User: The target is acyl carrier protein from Hyphomicrobiales, and the starting design is an 89-residue minibinder.

Target sequence: MNFADYLEQVCAAIAVLWPTRRGVTPERFICFGADSLGVDGDDAVDLLMHLRKRFGTSFEQFPYDRYFGPEAGPPLGFLWKWLTGRPLEKLTVRDLARYMWNERQSLGH

Starting design: MSERERRRRLRLLRRAVRRLRGLRAMRRIPSSFLDAIERRGERRLNSSDALEIFMQKQRRTLVERVARSEEERREIREVFAEFFRELRA

Folding the sequences together gives this model.
Amino acid sequence: MNFADYLEQVCAAIAVLWPTRRGVTPERFICFGADSLGVDGDDAVDLLMHLRKRFGTSFEQFPYDRYFGPEAGPPLGFLWKWLTGRPLEKLTVRDLARYMWNERQSLGH
Amino acid sequence: MSERERRRRLRLLRRAVRRLRGLRAMRRIPSSFLDAIERRGERRLNSSDALEIFMQKQRRTLVERVARSEEERREIREVFAEFFRELRA
């Protein structure tokens, strides 16, 4: 299986949880970004748990803090510092699949 | 899932949060943040995968966004390492 086939499978798996009219494409942003899937907080945990169950990715080294906000709403002032001090980075479906693929290759599969 | 296993996971979660509250690095964040970790973690006791993903996210957040020294990072990592070790046992 090559990456293109793997990416297609990851897109399909995400679409099960987030069936959108515009579809789940490699270019769609997961959380932060224009026209994103809007996946954050509990939704992010659910997504990664779903992908872990289906593809075996541990996500142990995944940089959660770069892409997703805090789990629970802290006081407004703290949330503002969180967002403006080190803003969230964009993560596409392709980027996520690449992370998963690279973790898979590092395990010798 | 058995009620015994659910109570075991709850004890593990509560112990990890109690250990985090005692760390110097946690003085820099609102106590409500750790309360939220405990509350939301309790919602995931029925699935070890979900609880593990949730706690991996919290570890990353605290290590990368709250800790300011390698010593503080090691302290936080140790709390989570024990949690994951016992969860997987």

How does the design sit on the target?

Reply: Every structure and outcome here comes from a computer prediction, and none from a measurement.

The binder uses mainly its fourth helix. Near the start of that helix, Ala50, Ile53 and Phe54 cover a hydrophobic patch formed by the target's Val45, Leu48, Met49 and Phe59, while the binder's Asp49 and Glu52 form salt bridges with target Arg52. Further along, binder Gln56, Lys57 and Arg60 surround target Tyr64, and binder Arg65 reaches target Asp65 and Arg86. From helix 3, the binder's Arg40 and Arg44 meet the acidic surface around target Asp42.

The best design so far serves as the template for each mutant, beginning with this one.

User: What does T61N, in helix 4, do?

Reply: It ranks far worse, so the template stays. Binder Thr61 only grazes target Asp65, yet with asparagine the binder has no reliable placement. So slight a contact does not explain the drop.

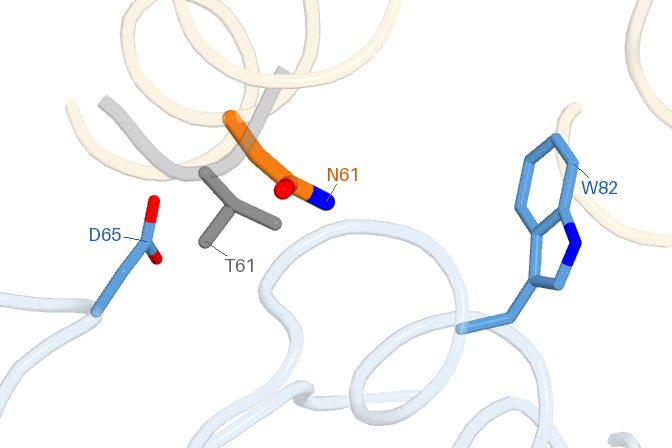
The T61N swap near target Asp65 and Trp82, with the old side chain gray, the new one orange and target residues blue. These views use one predicted model apiece and draw its polar contacts as dashes; a bond that most other predictions lack is treated as absent in the text.

User: And K57H, one turn earlier?

Reply: Predicted binding is far weaker, and the swap is dropped. Binder Lys57 lies against the target's Tyr64, hydrogen-bonds to its Gly69 backbone and forms a salt bridge with its Glu71. The mutant's pose is uncertain, but a shorter, mostly neutral histidine probably cannot supply the same reach and charge.

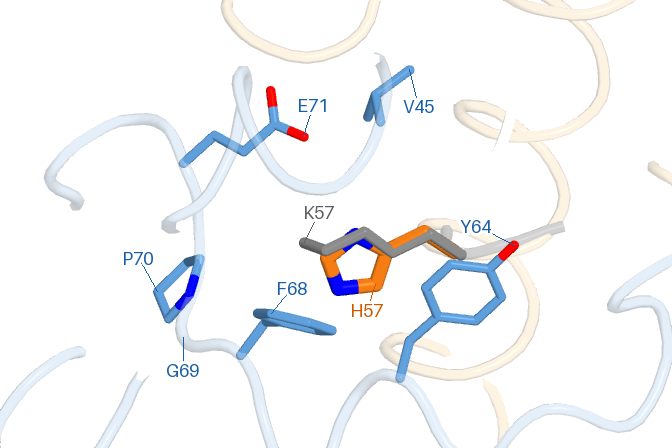
K57H among target Tyr64, Phe68, Gly69 and Glu71.

User: How does F33D, in helix 3, fare?

Reply: This mutant is predicted to bind much worse. Binder Phe33 just brushes target Pro70, and the aspartate version cannot be placed with confidence. The nearby stretch of target is largely nonpolar and may tolerate a charge poorly, though that faint contact is thin evidence. Phenylalanine stays.

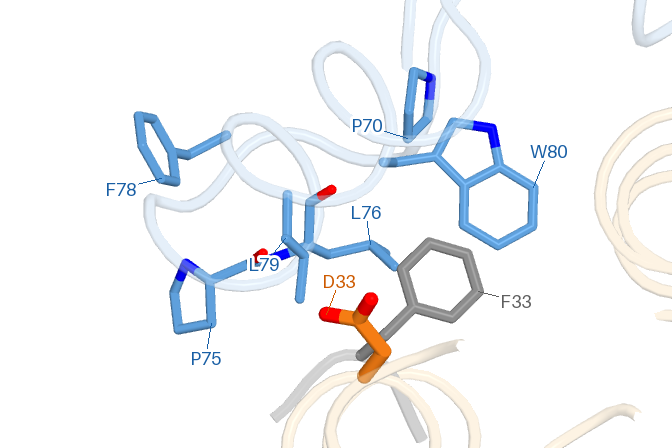
F33D with target Pro70, Pro75, Phe78 and Leu79.

User: What about R65K, late in helix 4?

Reply: It ranks far below the template and is set aside. Binder Arg65 rests against target Asp65 and Arg86, hydrogen-bonds to both backbones and makes a salt bridge with the aspartate. Lysine keeps the charge but yields no dependable pose, which suggests that arginine's flat guanidinium group, with its several hydrogen-bond donors, matters here.

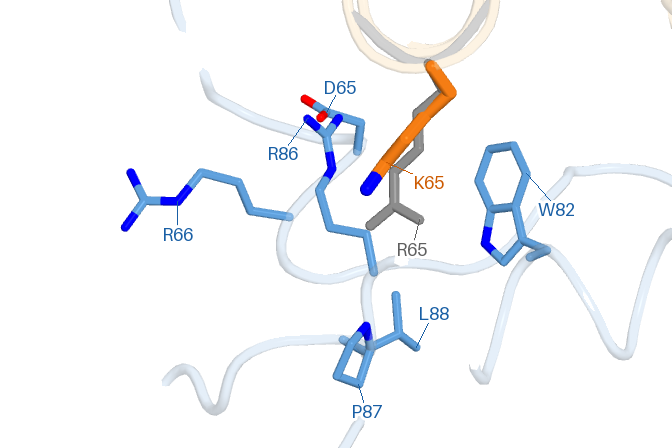
R65K laid onto the template's pose, near target Asp65, Trp82 and Arg86.

User: What happens with Q56W, in the middle of that helix?

Reply: Predicted binding becomes much weaker, so the template keeps glutamine. Binder Gln56 sits against target Glu60 and Tyr64 and hydrogen-bonds to the tyrosine. With tryptophan, no clear binding arrangement emerges. Its fused double ring may be too bulky for this spot.

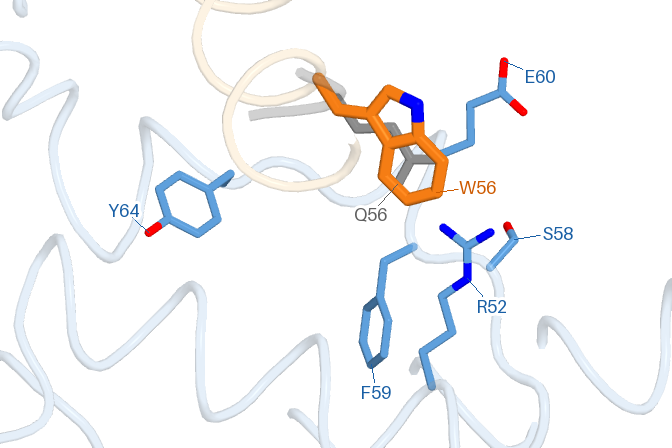
Q56W beside target Phe59, Glu60 and Tyr64.

User: And R44H, in helix 3?

Reply: The mutant ranks far better and becomes the template. Binder Arg44 forms salt bridges with target Asp42 and Asp46 and touches target Val45. His44 gives up both bridges, but hydrogen-bonds to Asp42 and nestles against both it and Val45. Elsewhere, binder Arg60 gains a hydrogen bond to the target's Gln61 backbone, and binder Arg65 loses its salt bridge with target Asp65. A compact ring that fits closely seems to be worth more than a flexible positive charge, even beside acidic residues.

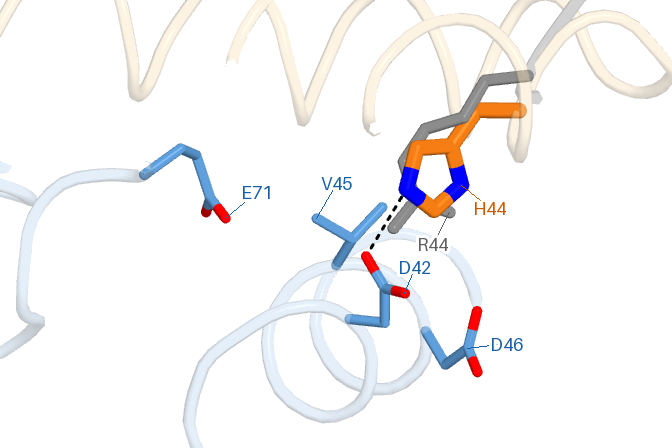
R44H with target Asp42, Val45 and Asp46.

User: What does I37K, also in helix 3, do to this template?

Reply: It makes predicted binding far weaker and is not kept. Binder Ile37 has no lasting contact with the target, and the mutant's placement is uncertain, so contacts offer no explanation. Isoleucine may support the binder's own fold.

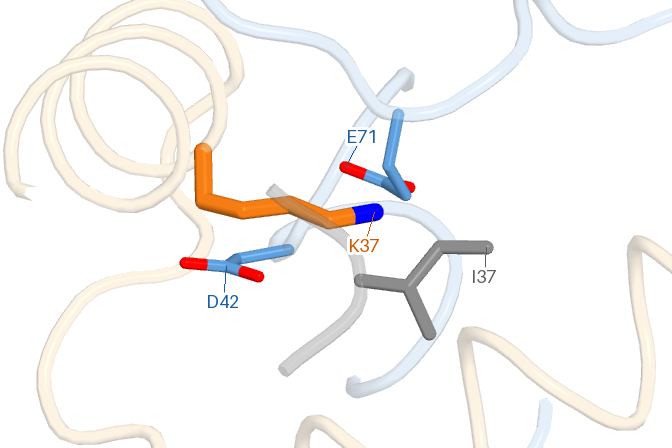
I37K overlaid on the template's pose, with target Asp42 and Glu71.

User: How about R65F?

Reply: That ranks far worse, and arginine stays. Phenylalanine's side chain cannot make the hydrogen bonds that binder Arg65 donates to the backbone of target Asp65 and Arg86, and the mutant has no trustworthy pose. Taken with the lysine swap, this suggests that neither charge nor a flat surface is enough alone.

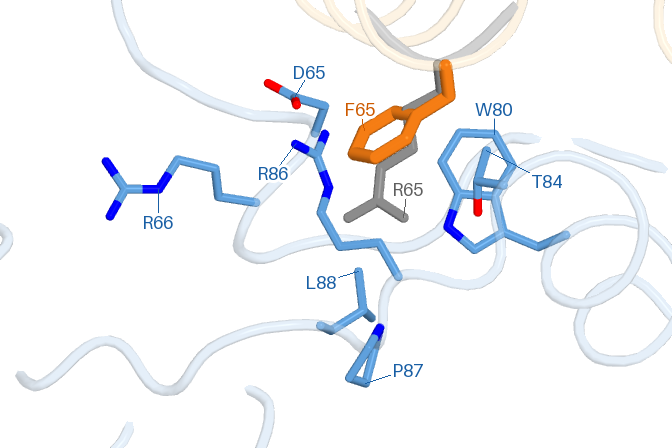
R65F superimposed on the template's pose, near target Asp65, Arg86 and Pro87.

User: What comes of Q56N?

Reply: Predicted binding is about the same, and the template is unchanged. The shorter Asn56 of the binder still touches target Glu60 and Tyr64 but loses the hydrogen bond to the tyrosine. Other contacts shift as well: binder Ile53, for example, leaves target Phe59 and picks up target Met49 and Tyr64. Glutamine's hydrogen bond appears dispensable, unless those shifts make up for it.

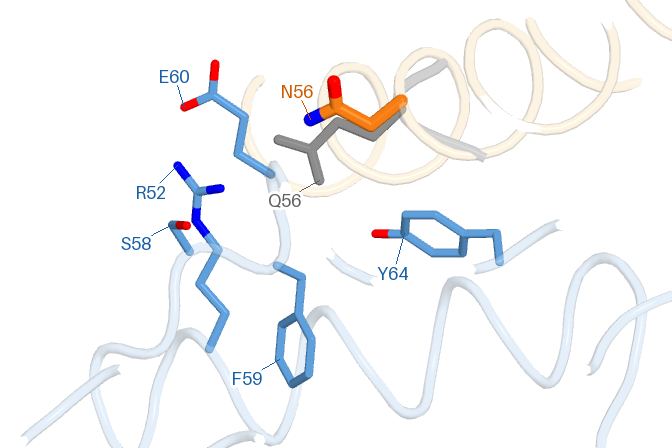
Q56N next to target Phe59, Glu60 and Tyr64.

User: And K57F?

Reply: The modelled interface deteriorates sharply, so lysine remains. Binder Phe57 lies against target Tyr64 and Phe68, just as Lys57 does in this template, but loses the hydrogen bond to target Gly69 and the salt bridge with target Glu71. Binder Gln58 also loses touch with that glutamate. Since the aromatic contacts survive, the charged tip of lysine is probably what this position needs.

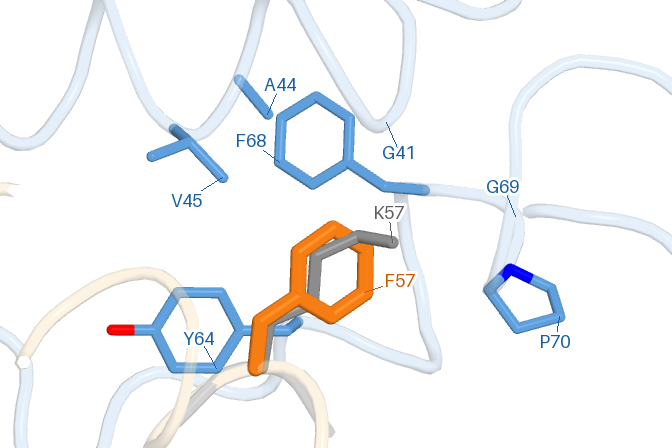
K57F with target Val45, Tyr64, Phe68 and Gly69.

User: What is the effect of E52S, early in helix 4?

Reply: The mutant is predicted to bind far worse and is discarded. Binder Glu52 forms a salt bridge with target Arg52, which a short, neutral serine cannot do. That loss is a plausible cause, although the mutant's pose is too uncertain to show it.

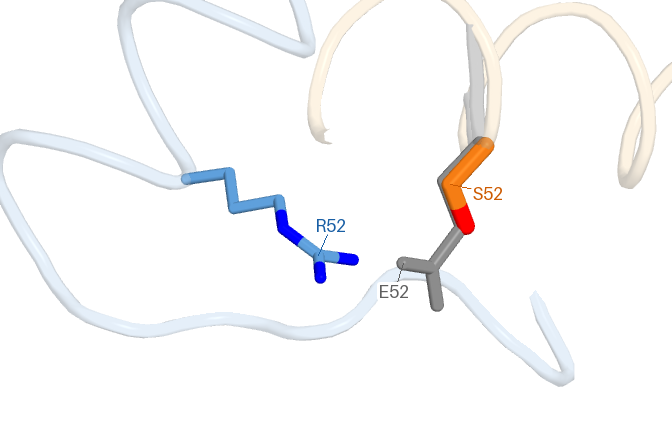
E52S laid onto the template's pose, opposite target Arg52.

User: And R28L, over in helix 2?

Reply: It ranks about level with the template and is not carried forward. Neither arginine nor leucine at this binder position keeps contact with the target, which fits the outcome. Binder Arg65 regains its salt bridge with target Asp65, to no evident benefit.

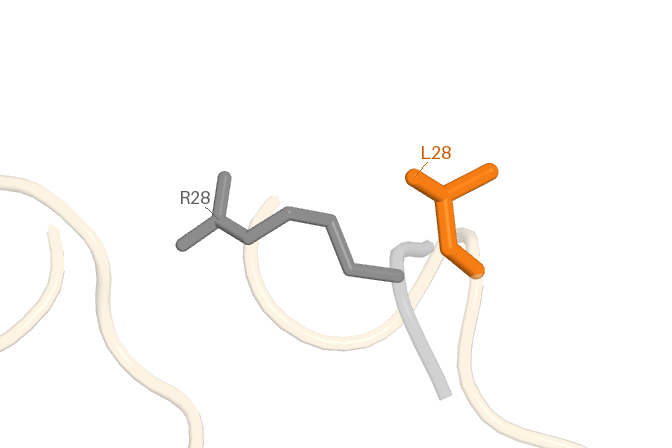
R28L, with no target residue close enough to be drawn.

User: How does D49Q, near the start of helix 4, compare?

Reply: Predicted binding is weaker, so aspartate stays. Binder Asp49 lies against target Arg52 and Lys53 and forms a salt bridge with the arginine, whereas Gln49 touches only the lysine. Binder Arg40 gains a hydrogen bond to the target's Glu71 backbone, and binder Arg65 pairs with target Asp65 again, but these apparently do not make up for removing an acid from a basic patch.

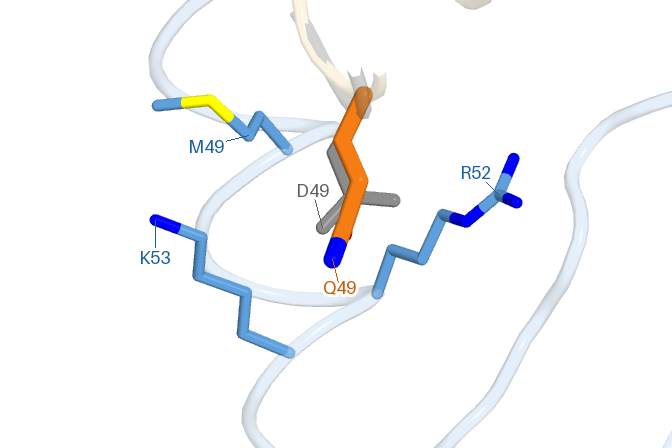
D49Q facing target Met49, Arg52 and Lys53.

User: What about R60H, further along the helix?

Reply: The modelled interface improves, and this mutant, which also carries R44H, is the new template. Like Arg60, binder His60 rests on target Pro63, Tyr64 and Asp65. It replaces the salt bridge to Asp65 with a hydrogen bond and no longer bonds to the target's Gln61 backbone. Meanwhile, binder Arg65 recovers its bridge with Asp65, and binder Lys57 loses contact with target Phe68. The compact ring may suit this surface better while still giving the aspartate a polar partner.

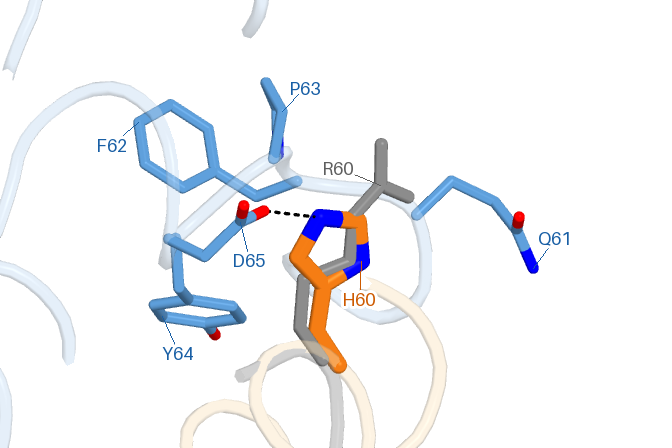
R60H alongside target Gln61, Pro63, Tyr64 and Asp65.

User: And D49K?

Reply: It ranks far worse and is left behind. Binder Lys49 still touches target Lys53, but both the packing and the salt bridge with target Arg52 disappear. A positive charge now faces basic residues, and repulsion would explain why reversing the charge seems to cost more than neutralizing it.

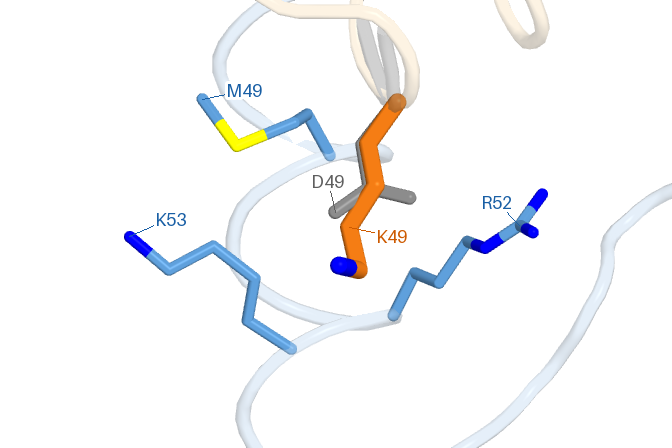
D49K near target Met49, Arg52 and Lys53.

User: What does the neighboring swap, A50L, do?

Reply: The modelled interface deteriorates badly, and alanine is retained. Binder Leu50 touches target Met49, as Ala50 does, but binder His44 loses its hydrogen bond to target Asp42 and its packing against target Asp42 and Val45. The larger side chain probably acts as a wedge, holding the histidine away from its partners.

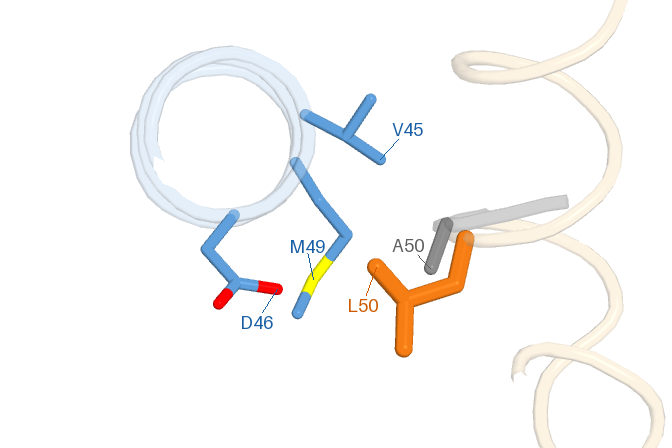
A50L with target Val45, Asp46 and Met49.

User: How does Q56F turn out?

Reply: It is predicted to bind better, and joins R44H and R60H in the template. Binder Phe56 gives up the hydrogen bond to target Tyr64, keeps the packing against that residue and target Glu60, and also reaches target Phe59. Binder Ile53 shifts from Phe59 to target Met49, and binder Arg59 gains a salt bridge with Glu60. A single aromatic ring seems to fill this space better than either amide. Tryptophan, tried on an earlier template, may overfill it.

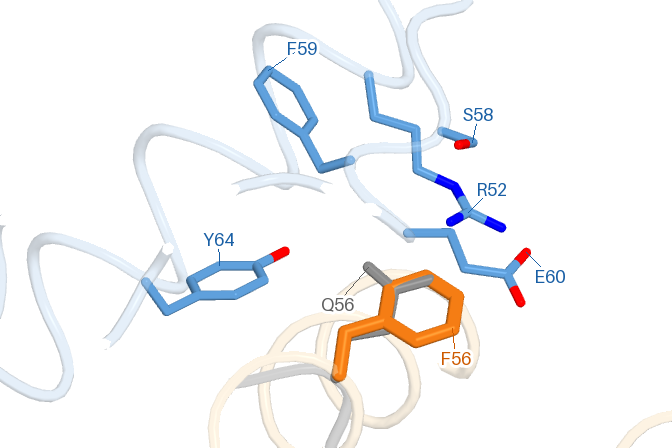
Q56F among target Phe59, Glu60 and Tyr64.

User: And S32A, in helix 3?

Reply: The ranking hardly moves, so the template stands. Binder Ser32 only skims the target loop at Gly73, Pro74 and Pro75, and Ala32 makes no persistent contact. The hydroxyl seems to contribute little.

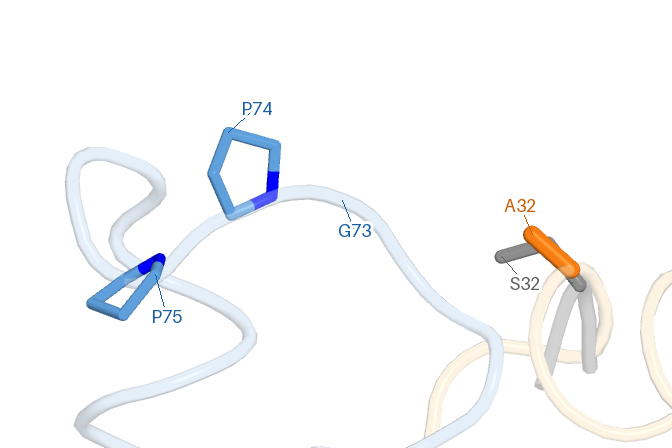
S32A by target Gly73, Pro74 and Pro75.

User: What about F56Y?

Reply: Predicted binding is essentially unchanged, and phenylalanine stays. Binder Tyr56 meets the same target residues, Phe59, Glu60 and Tyr64, and adds no hydrogen bond to the target. The ring that both side chains share probably does the work.

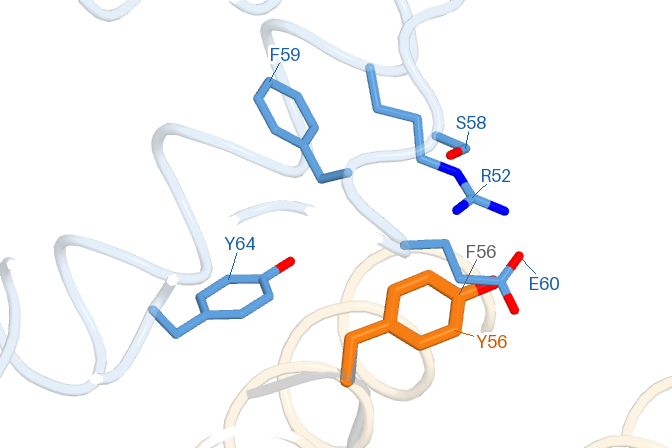
F56Y with target Phe59, Glu60 and Tyr64.

User: Which design is best overall?

Reply: The one carrying R44H, Q56F and R60H. It ranks far better than the starting design, and its interface is predicted with confidence.

Final design: MSERERRRRLRLLRRAVRRLRGLRAMRRIPSSFLDAIERRGERHLNSSDALEIFMFKQRHTLVERVARSEEERREIREVFAEFFRELRA

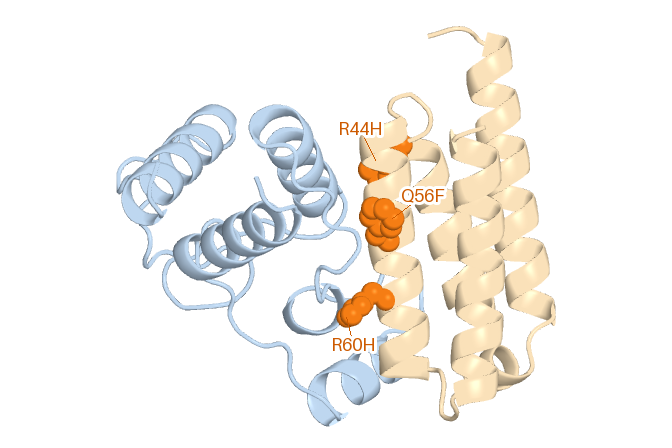
The whole final complex, with the target pale blue, the binder pale orange and the side chains that differ from the start as orange spheres.

User: So what does this target want from a binder?

Reply: The predictions favor a helix that covers the target's hydrophobic patch and matches the charges around it. Binder Ala50, Ile53 and Phe54 cover the area around target Val45 and Met49, though only the alanine is tested by a swap. Binder position 56 does best with a single aromatic ring, phenylalanine or tyrosine, against target Phe59 and Tyr64. In the final model, binder Ile29, Pro30 and Phe33 also meet target Phe78, but no swap isolates that contact.

Among the binder's polar positions, the predictions favor acids at 49 and 52 facing target Arg52, lysine at 57 reaching target Gly69 and Glu71, and arginine at 65 bonding to the backbone of target Asp65 and Arg86. At binder positions 44 and 60 they prefer histidine to arginine, with each ring packing against a target aspartate and hydrogen-bonding to it.

They disfavor removing or reversing the charges at binder positions 49, 52, 57 and 65, and even the conservative lysine at 65. They also disfavor the bulk of leucine at 50 or tryptophan at 56. Few contacts do not make a position free to change: R28L and S32A are neutral, but F33D, I37K and T61N all greatly weaken predicted binding.